# Design review: a nanobody against a Desulfurococcaceae RNA-binding protein

The starting design is a nanobody that lies across the β-strands of its target, an RNA-binding protein from Desulfurococcaceae, using all three CDRs and part of its framework.

Target sequence: MGFVEVVGKNGILVVRPSVNVREDLIGSLVYDSNLRRLGKIVDIIGRVDDPRIIVKLESRDLASTIRDYNVYYEPVKRKGTRKQGGETQ

Starting design: QVQLVESGGALVQPGGSLRLSCAASGFTSNFSVMRWYRQAPGKEREWVAGIVSVIDYISYEDSVKGRFTISRDDARNTVYLQMNSLKPEDTAVYYCAKRDFSDYRPTPLYWGQGTQVTVSS

Predicted complex (target, then binder):
Amino acid sequence: MGFVEVVGKNGILVVRPSVNVREDLIGSLVYDSNLRRLGKIVDIIGRVDDPRIIVKLESRDLASTIRDYNVYYEPVKRKGTRKQGGETQ
Amino acid sequence: QVQLVESGGALVQPGGSLRLSCAASGFTSNFSVMRWYRQAPGKEREWVAGIVSVIDYISYEDSVKGRFTISRDDARNTVYLQMNSLKPEDTAVYYCAKRDFSDYRPTPLYWGQGTQVTVSS
Repeated sequence: MGFVEVVGKNGILVVRPSVNVREDLIGSLVYDSNLRRLGKIVDIIGRVDDPRIIVKLESRDLASTIRDYNVYYEPVKRKGTRKQGGETQ
Repeated sequence: QVQLVESGGALVQPGGSLRLSCAASGFTSNFSVMRWYRQAPGKEREWVAGIVSVIDYISYEDSVKGRFTISRDDARNTVYLQMNSLKPEDTAVYYCAKRDFSDYRPTPLYWGQGTQVTVSS
């Protein structure tokens, strides 16, 4: 769970997480409180004890529809090549 | 092939100033968060500052707020770190870092080779 701190132009959100975050959240889907899919976590920045989550919206038009700044994300099952390409091979 | 090149590190006296540069090339995405970390001997690498390339969101580590300023030149794909009022505690190798995003998968964080900043009386 997190709170939208900035609704940026070009479909970028900056989210303050409510709990500690890890880089394994990158790529996770993000939803509003109505379970509508907003976008995807593309980066996590800042100090380990004060991070921010960077979200890229599915469409920049969604930015104008955000009224509830509480957002939800869950770790998704890992598929793809990052870890398998580097360390499990 | 992606590349990050830091420059501008030097030996300076306490109270002095330096401007670091980080030039990025070979990345496939225009969106990025370019950031600076530093690592002092015997310590873990720590966040210093970051800037989101498509908006004016900037994040600083608390101990550098008011002394360091991060900025960008999008035309040159370069990020700067202006460091003022330098203290011996700022002595470290400074690294810039960036991801190369793909819409289909997360990508690793790429690092430059670092530039040495030494603040000593």

All structures and outcomes here are computed predictions, and none comes from an experiment. Numbering is sequential along each chain, with no antibody scheme, and residues belong to the binder unless marked as the target's.

R35 and R99 form salt bridges with target D43, and R99 also pairs with target E23. Y57 hydrogen-bonds to target E5 and lies against target V6, V14, I45 and R52. Nonpolar contacts surround them: V33 and W47 meet target I45, F31 and F101 meet target V42, and P106 rests on target I26. Each trial is compared with the reference, the best design so far.

## Trial 1

R35Y/V52L/R99K ranks far lower than the starting design, with no reliable pose. Tyrosine removes one positive charge facing target D43, and lysine lacks the forked group with which R99 spans target E23 and D43. These losses are the likely cause, though enlarging V52, which only grazes target I54, may contribute.

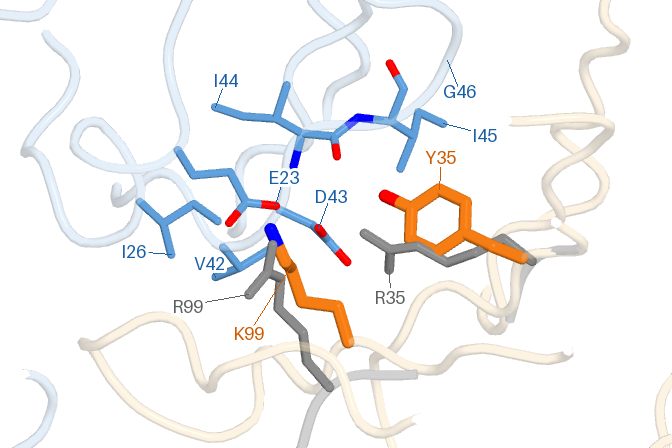
R99K and R35Y, overlaid on the earlier pose near target E23 and D43, with old side chains gray, new ones orange and target residues blue. Here and below, any dashes link polar atoms that lie close in one sampled model; the text goes by what most predictions agree on, which may be fewer bonds.

## Trial 2

With R99L/S102Q, predicted affinity falls steeply. Leucine might preserve nonpolar contact with target I26, but it cannot make either of R99's salt bridges, and the binder's placement becomes uncertain. S102 has no lasting contact to lose, so suspicion falls on position 99.

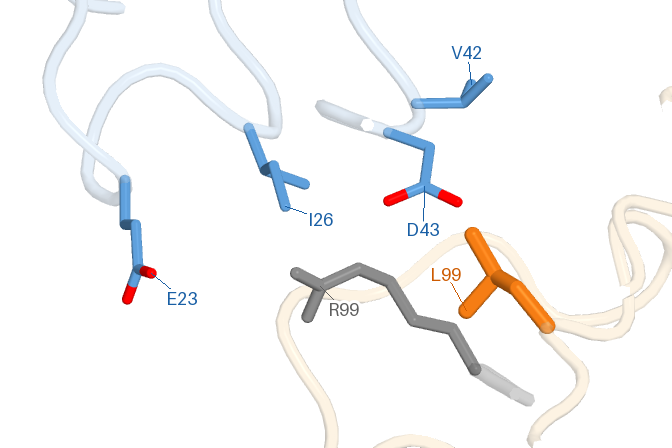
R99L beside target E23, I26 and D43.

## Trial 3

Y57D/S59F/S102I is expected to hurt badly, and no convincing complex emerges. Aspartate replaces the CDR2 ring covering target V6, V14 and I45 with a short acid that could repel target E5. Phenylalanine may also be too bulky where S59 skims target G46.

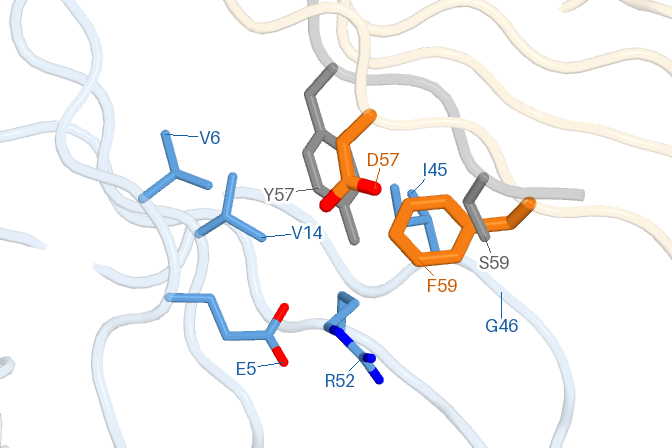
Y57D and S59F with target E5, V6, V14, I45 and G46.

## Trial 4

V52M/Y57E is predicted to destabilize the complex severely. Glutamate reaches farther than aspartate, but it probably poses the same problem: a charge that prefers water takes the place of a ring on a largely nonpolar patch. No pose is dependable enough to show what methionine does near target I54.

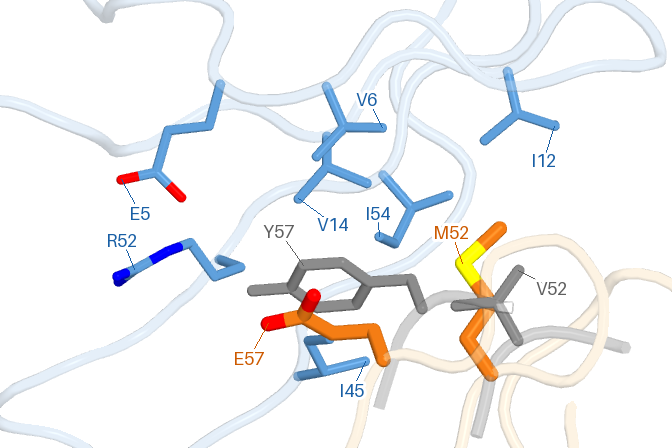
Y57E and V52M among target E5, V14, I45, R52 and I54.

## Trial 5

Predicted affinity drops sharply for R99S/F101D/T107D, leaving the binding mode unresolved. The edits remove R99's salt bridges and the ring that touches target V42. They also add two acids to CDR3, plausibly a poor match for a loop approaching target E23 and D43.

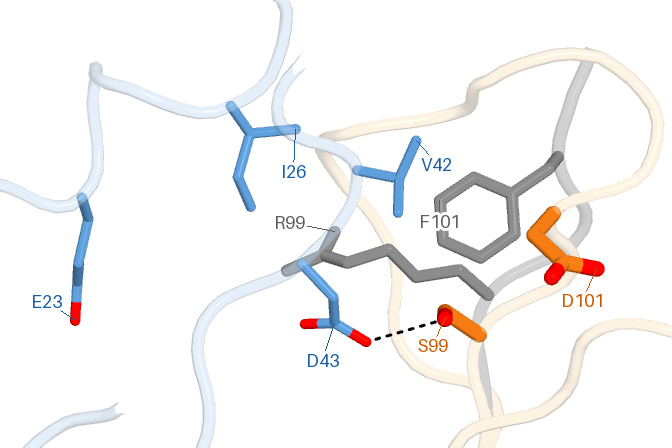
R99S and F101D near target E23, V42 and D43.

## Trial 6

V33T/F101W ranks higher and becomes the reference. Threonine has nearly the shape of valine, so it keeps the CDR1 contact with target I45 while its hydroxyl adds a hydrogen bond to target D43. In CDR3, tryptophan stays on target V42 and extends to target K40. Either gain could explain the result.

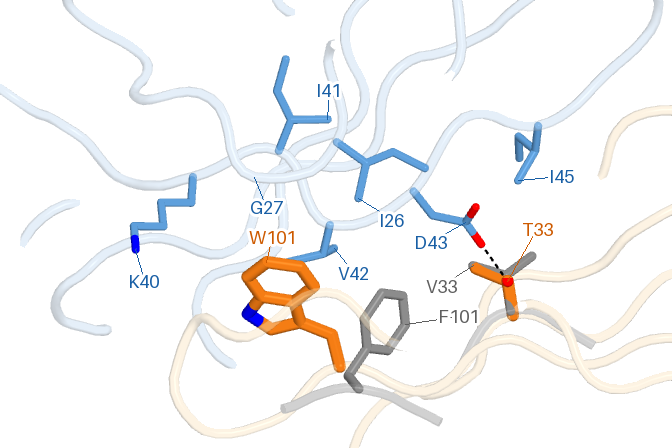
F101W and V33T against target K40, V42, D43 and I45.

## Trial 7

V54E/R99H ranks far below the new reference and has no trustworthy pose. Histidine is shorter than arginine and mostly uncharged, so it is unlikely to bridge target E23 and D43. Glutamate also puts a charge where V54, in CDR2, nestles against target K9, N10 and I12.

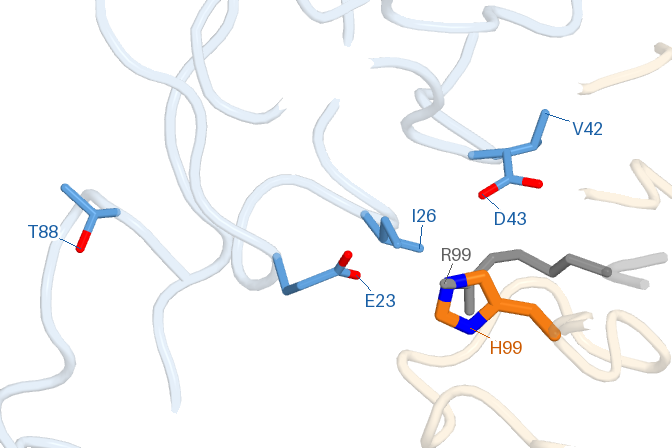
R99H with target E23, I26 and D43.

## Trial 8

T33R/R35W is expected to hurt greatly, and the binder cannot be placed with confidence. Target D43 loses both the T33 hydroxyl and the R35 salt bridge. An arginine at 33 does not rescue the design, perhaps because two bulky side chains crowd the strand carrying target D43 and I45.

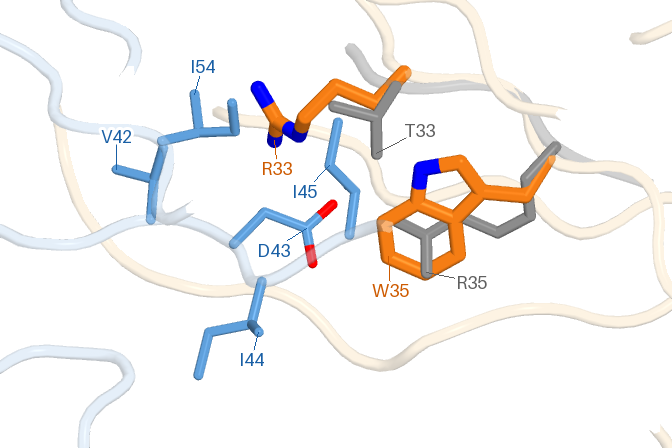
T33R and R35W, superimposed on the earlier pose beside target D43, I44 and I45.

## Trial 9

Y57K/Y104E brings a large fall in predicted affinity. Lysine might seem a partner for target E5, and glutamate for target K40, which Y104 touches, yet no clear pose results. Lysine probably cannot replace the ring's broad contact with target V6, V14 and I45, and it may repel target R52.

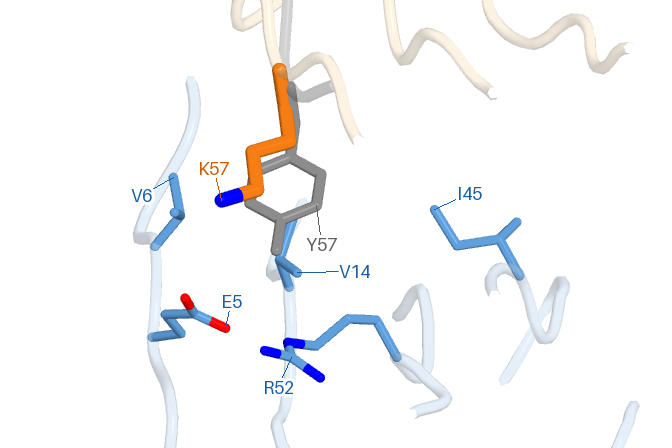
Y57K, laid onto the earlier pose near target E5, V14, I45 and R52.

## Trial 10

Predicted affinity rises with F31S/D100E/W101F, which is carried forward as the reference. Serine gives up F31's contacts with target I12, V42 and I54, but F101 now covers those residues along with target D43. The smaller residue at 31 may let the CDR3 ring settle into this patch.

E100, like D100, makes no steady contact. Nearby, Y104 stops leaning on target K40, while D103 gains a backbone hydrogen bond to that lysine and a salt bridge with target K56. No single edit can be credited.

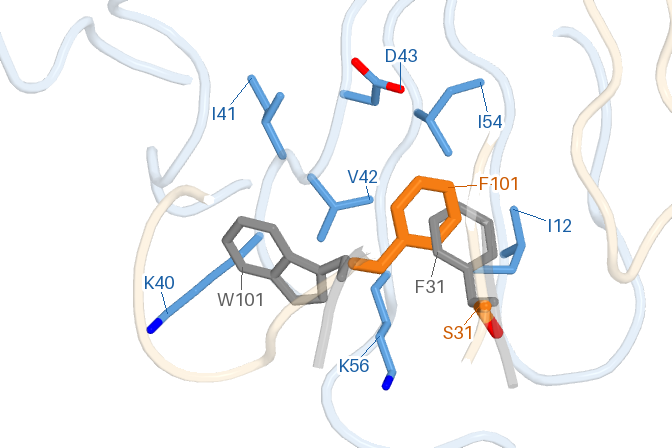
W101F and F31S around target I12, V42, I54 and K56.

## Trial 11

Y57I/F101V/Y104R is predicted to destabilize the complex strongly. The binder shifts, and I57 holds none of tyrosine's contacts, suggesting that hydrophobicity alone is insufficient there. V101 retains only target V42, and R104 loses a marginal contact with target K40. New contacts from R35 and I58 to target I45 do not compensate.

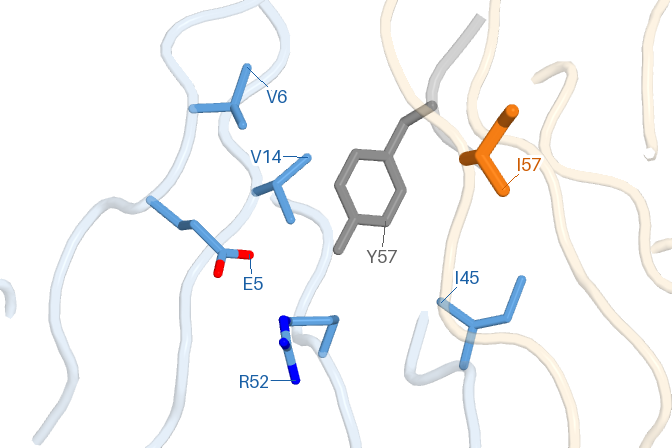
Y57I with target E5, V6, V14, I45 and R52.

## Trial 12

N30S/P106I ranks about level with the reference and is not kept. Position 30 has no regular target partner before or after. In CDR3, isoleucine keeps proline's contact with target I26 and adds target V42. That gain may be offset by lost packing elsewhere: R99 on target I26, F101 on target I54 and D103 on target K56.

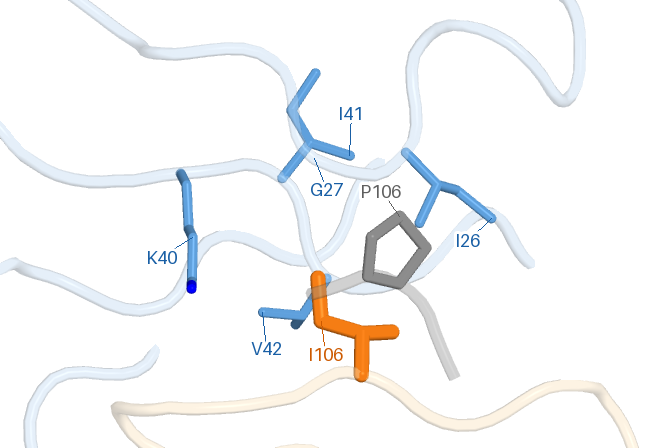
P106I near target I26 and V42, with the old binder laid onto the new pose.

## Trial 13

N30D/Y104S/R105E leaves predicted affinity essentially unchanged, so the reference stands. Positions 30 and 105 stay unengaged, and serine brushes target K40 as lightly as tyrosine does. Y57 gains a hydrogen bond to target R52 without evident benefit. Added negative charge seems tolerable at these peripheral sites.

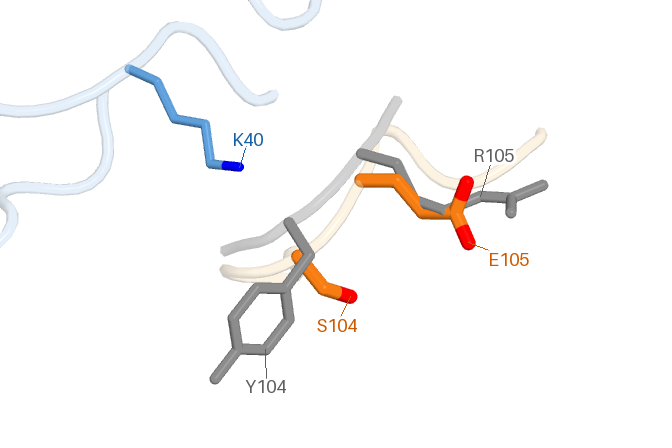
Y104S and R105E shown with target K40.

## Trial 14

Y57K/D103E ranks much lower, again without a credible pose. Lysine removes the ring and its hydrogen bond to target E5, as in trial 9, making it the main suspect. Glutamate retains D103's charge, although its extra length could disturb the pairing with target K56.

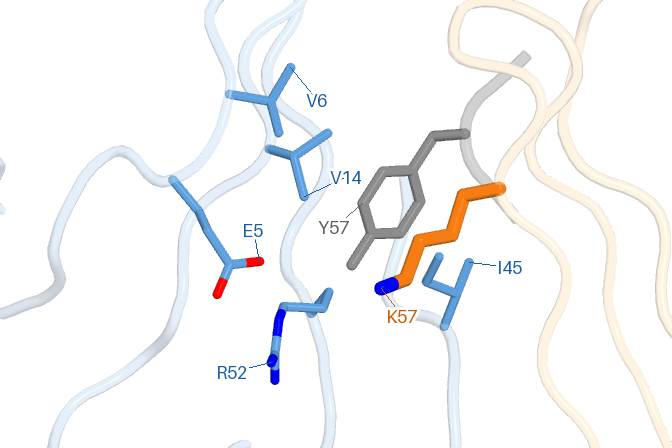
Y57K beside target E5, V6, V14 and R52.

## Trial 15

For Y57W/F101S/Y104W, predicted affinity falls a long way and the pose is undetermined. Tryptophan at 57 is aromatic, but it is wider than tyrosine and lacks the hydroxyl. Serine also strips the ring from target I12, V42 and I54, so the loss cannot be assigned to position 57 alone.

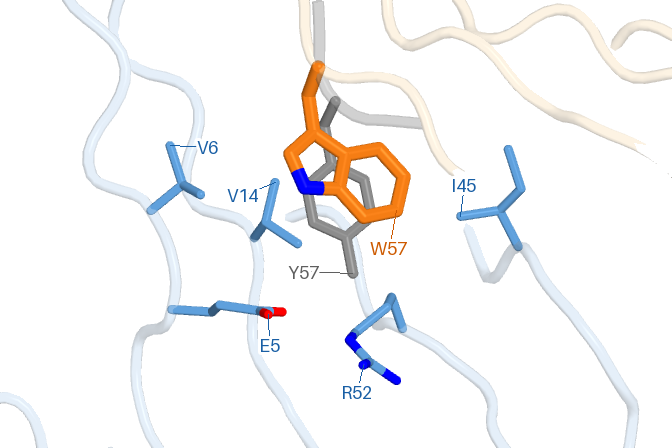
Y57W among target E5, V6, V14, I45 and R52.

## Trial 16

V54T/I55W/R99S is expected to hurt severely, yielding no reliable placement. Losing R99's bridges to target E23 and D43 could be explanation enough. That obscures the CDR2 edits, which add polarity against target N10 and I12 and bulk where I55 meets target G8, K9 and I12.

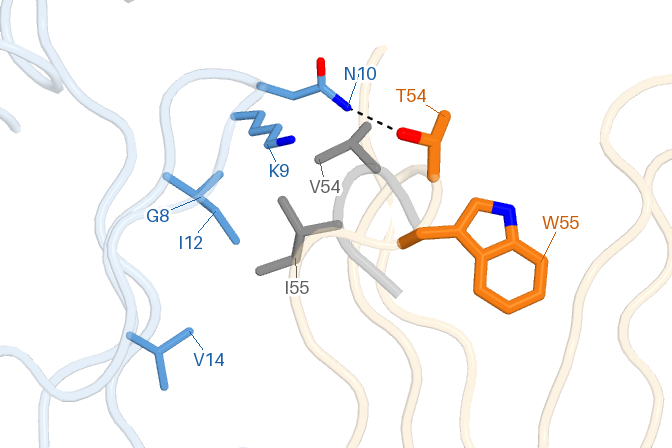
I55W and V54T by target G8, K9, N10 and I12.

## Trial 17

S31H/Y104S is expected neither to help nor to hurt, and the reference is retained. Histidine, like serine at 31, finds no steady partner, while position 104 still only grazes target K40. Together with trial 13, this suggests that the Y104 ring is dispensable here.

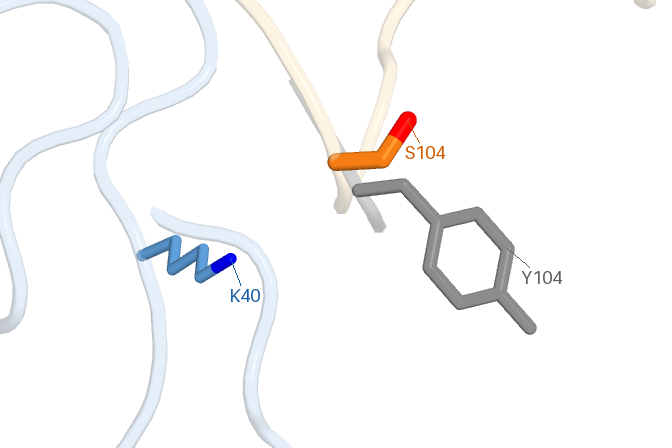
Y104S next to target K40.

## Trial 18

F101W/Y104R/P106I is predicted to stabilize the complex and becomes the reference. Tryptophan covers target I12, V42 and I54, though it drops phenylalanine's contact with target D43. I106 spans target I26 and V42, and R104 has no lasting contact. R99 loses touch with target I26, and D103 keeps only its salt bridge to target K56.

P106I brings no net gain in trial 12, so the benefit may come from the larger ring or from the combination. The contacts alone do not settle this.

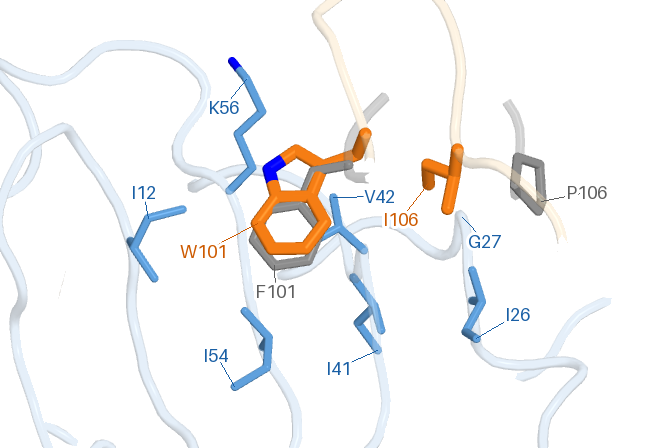
F101W and P106I against target I12, I26, V42 and I54.

## The best design and what the target favors

The design from trial 18 is the best overall and ranks far higher than the start, with a moderately confident predicted interface. It carries F31S/V33T/D100E/F101W/Y104R/P106I.

Final design: QVQLVESGGALVQPGGSLRLSCAASGFTSNSSTMRWYRQAPGKEREWVAGIVSVIDYISYEDSVKGRFTISRDDARNTVYLQMNSLKPEDTAVYYCAKREWSDRRITPLYWGQGTQVTVSS

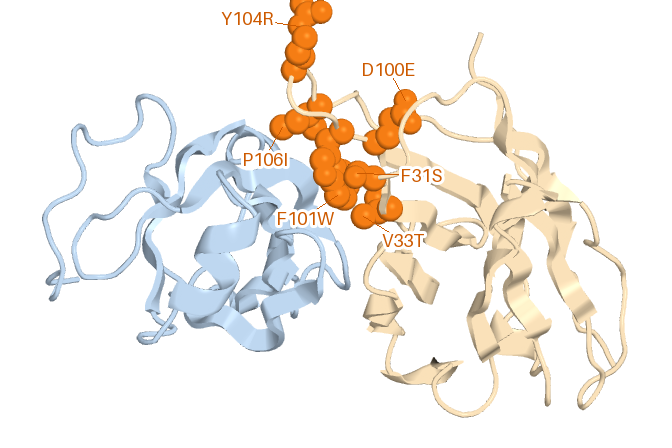
The final complex, with the target pale blue, the binder pale orange and side chains that differ from the start as orange spheres.

The predictions favor a polar cluster around target D43: arginines at 35 and 99, the latter also reaching target E23, and a small residue such as threonine at 33. They also favor tyrosine at 57, whose ring covers target V6, V14 and I45 while its hydroxyl can bond to target E5. Every variant replacing R35, Y57 or R99 ranks far lower, although each carries other edits too.

The patch of target I12, V42 and I54 appears to want an aromatic ring. Phenylalanine or tryptophan at 101 supplies it when 31 is serine, and the best design combines tryptophan with isoleucine at 106. Around this core, W47 covers target I45 to R47, V52, V54 and I55 add packing, and D62 and D103 pair with target R47 and K56, respectively.

Positions 30, 104 and 105 look the most open to variation. The predictions argue against charged residues at 57, small residues at 101, bulky replacements at 33 and 35, and giving up either arginine at target D43.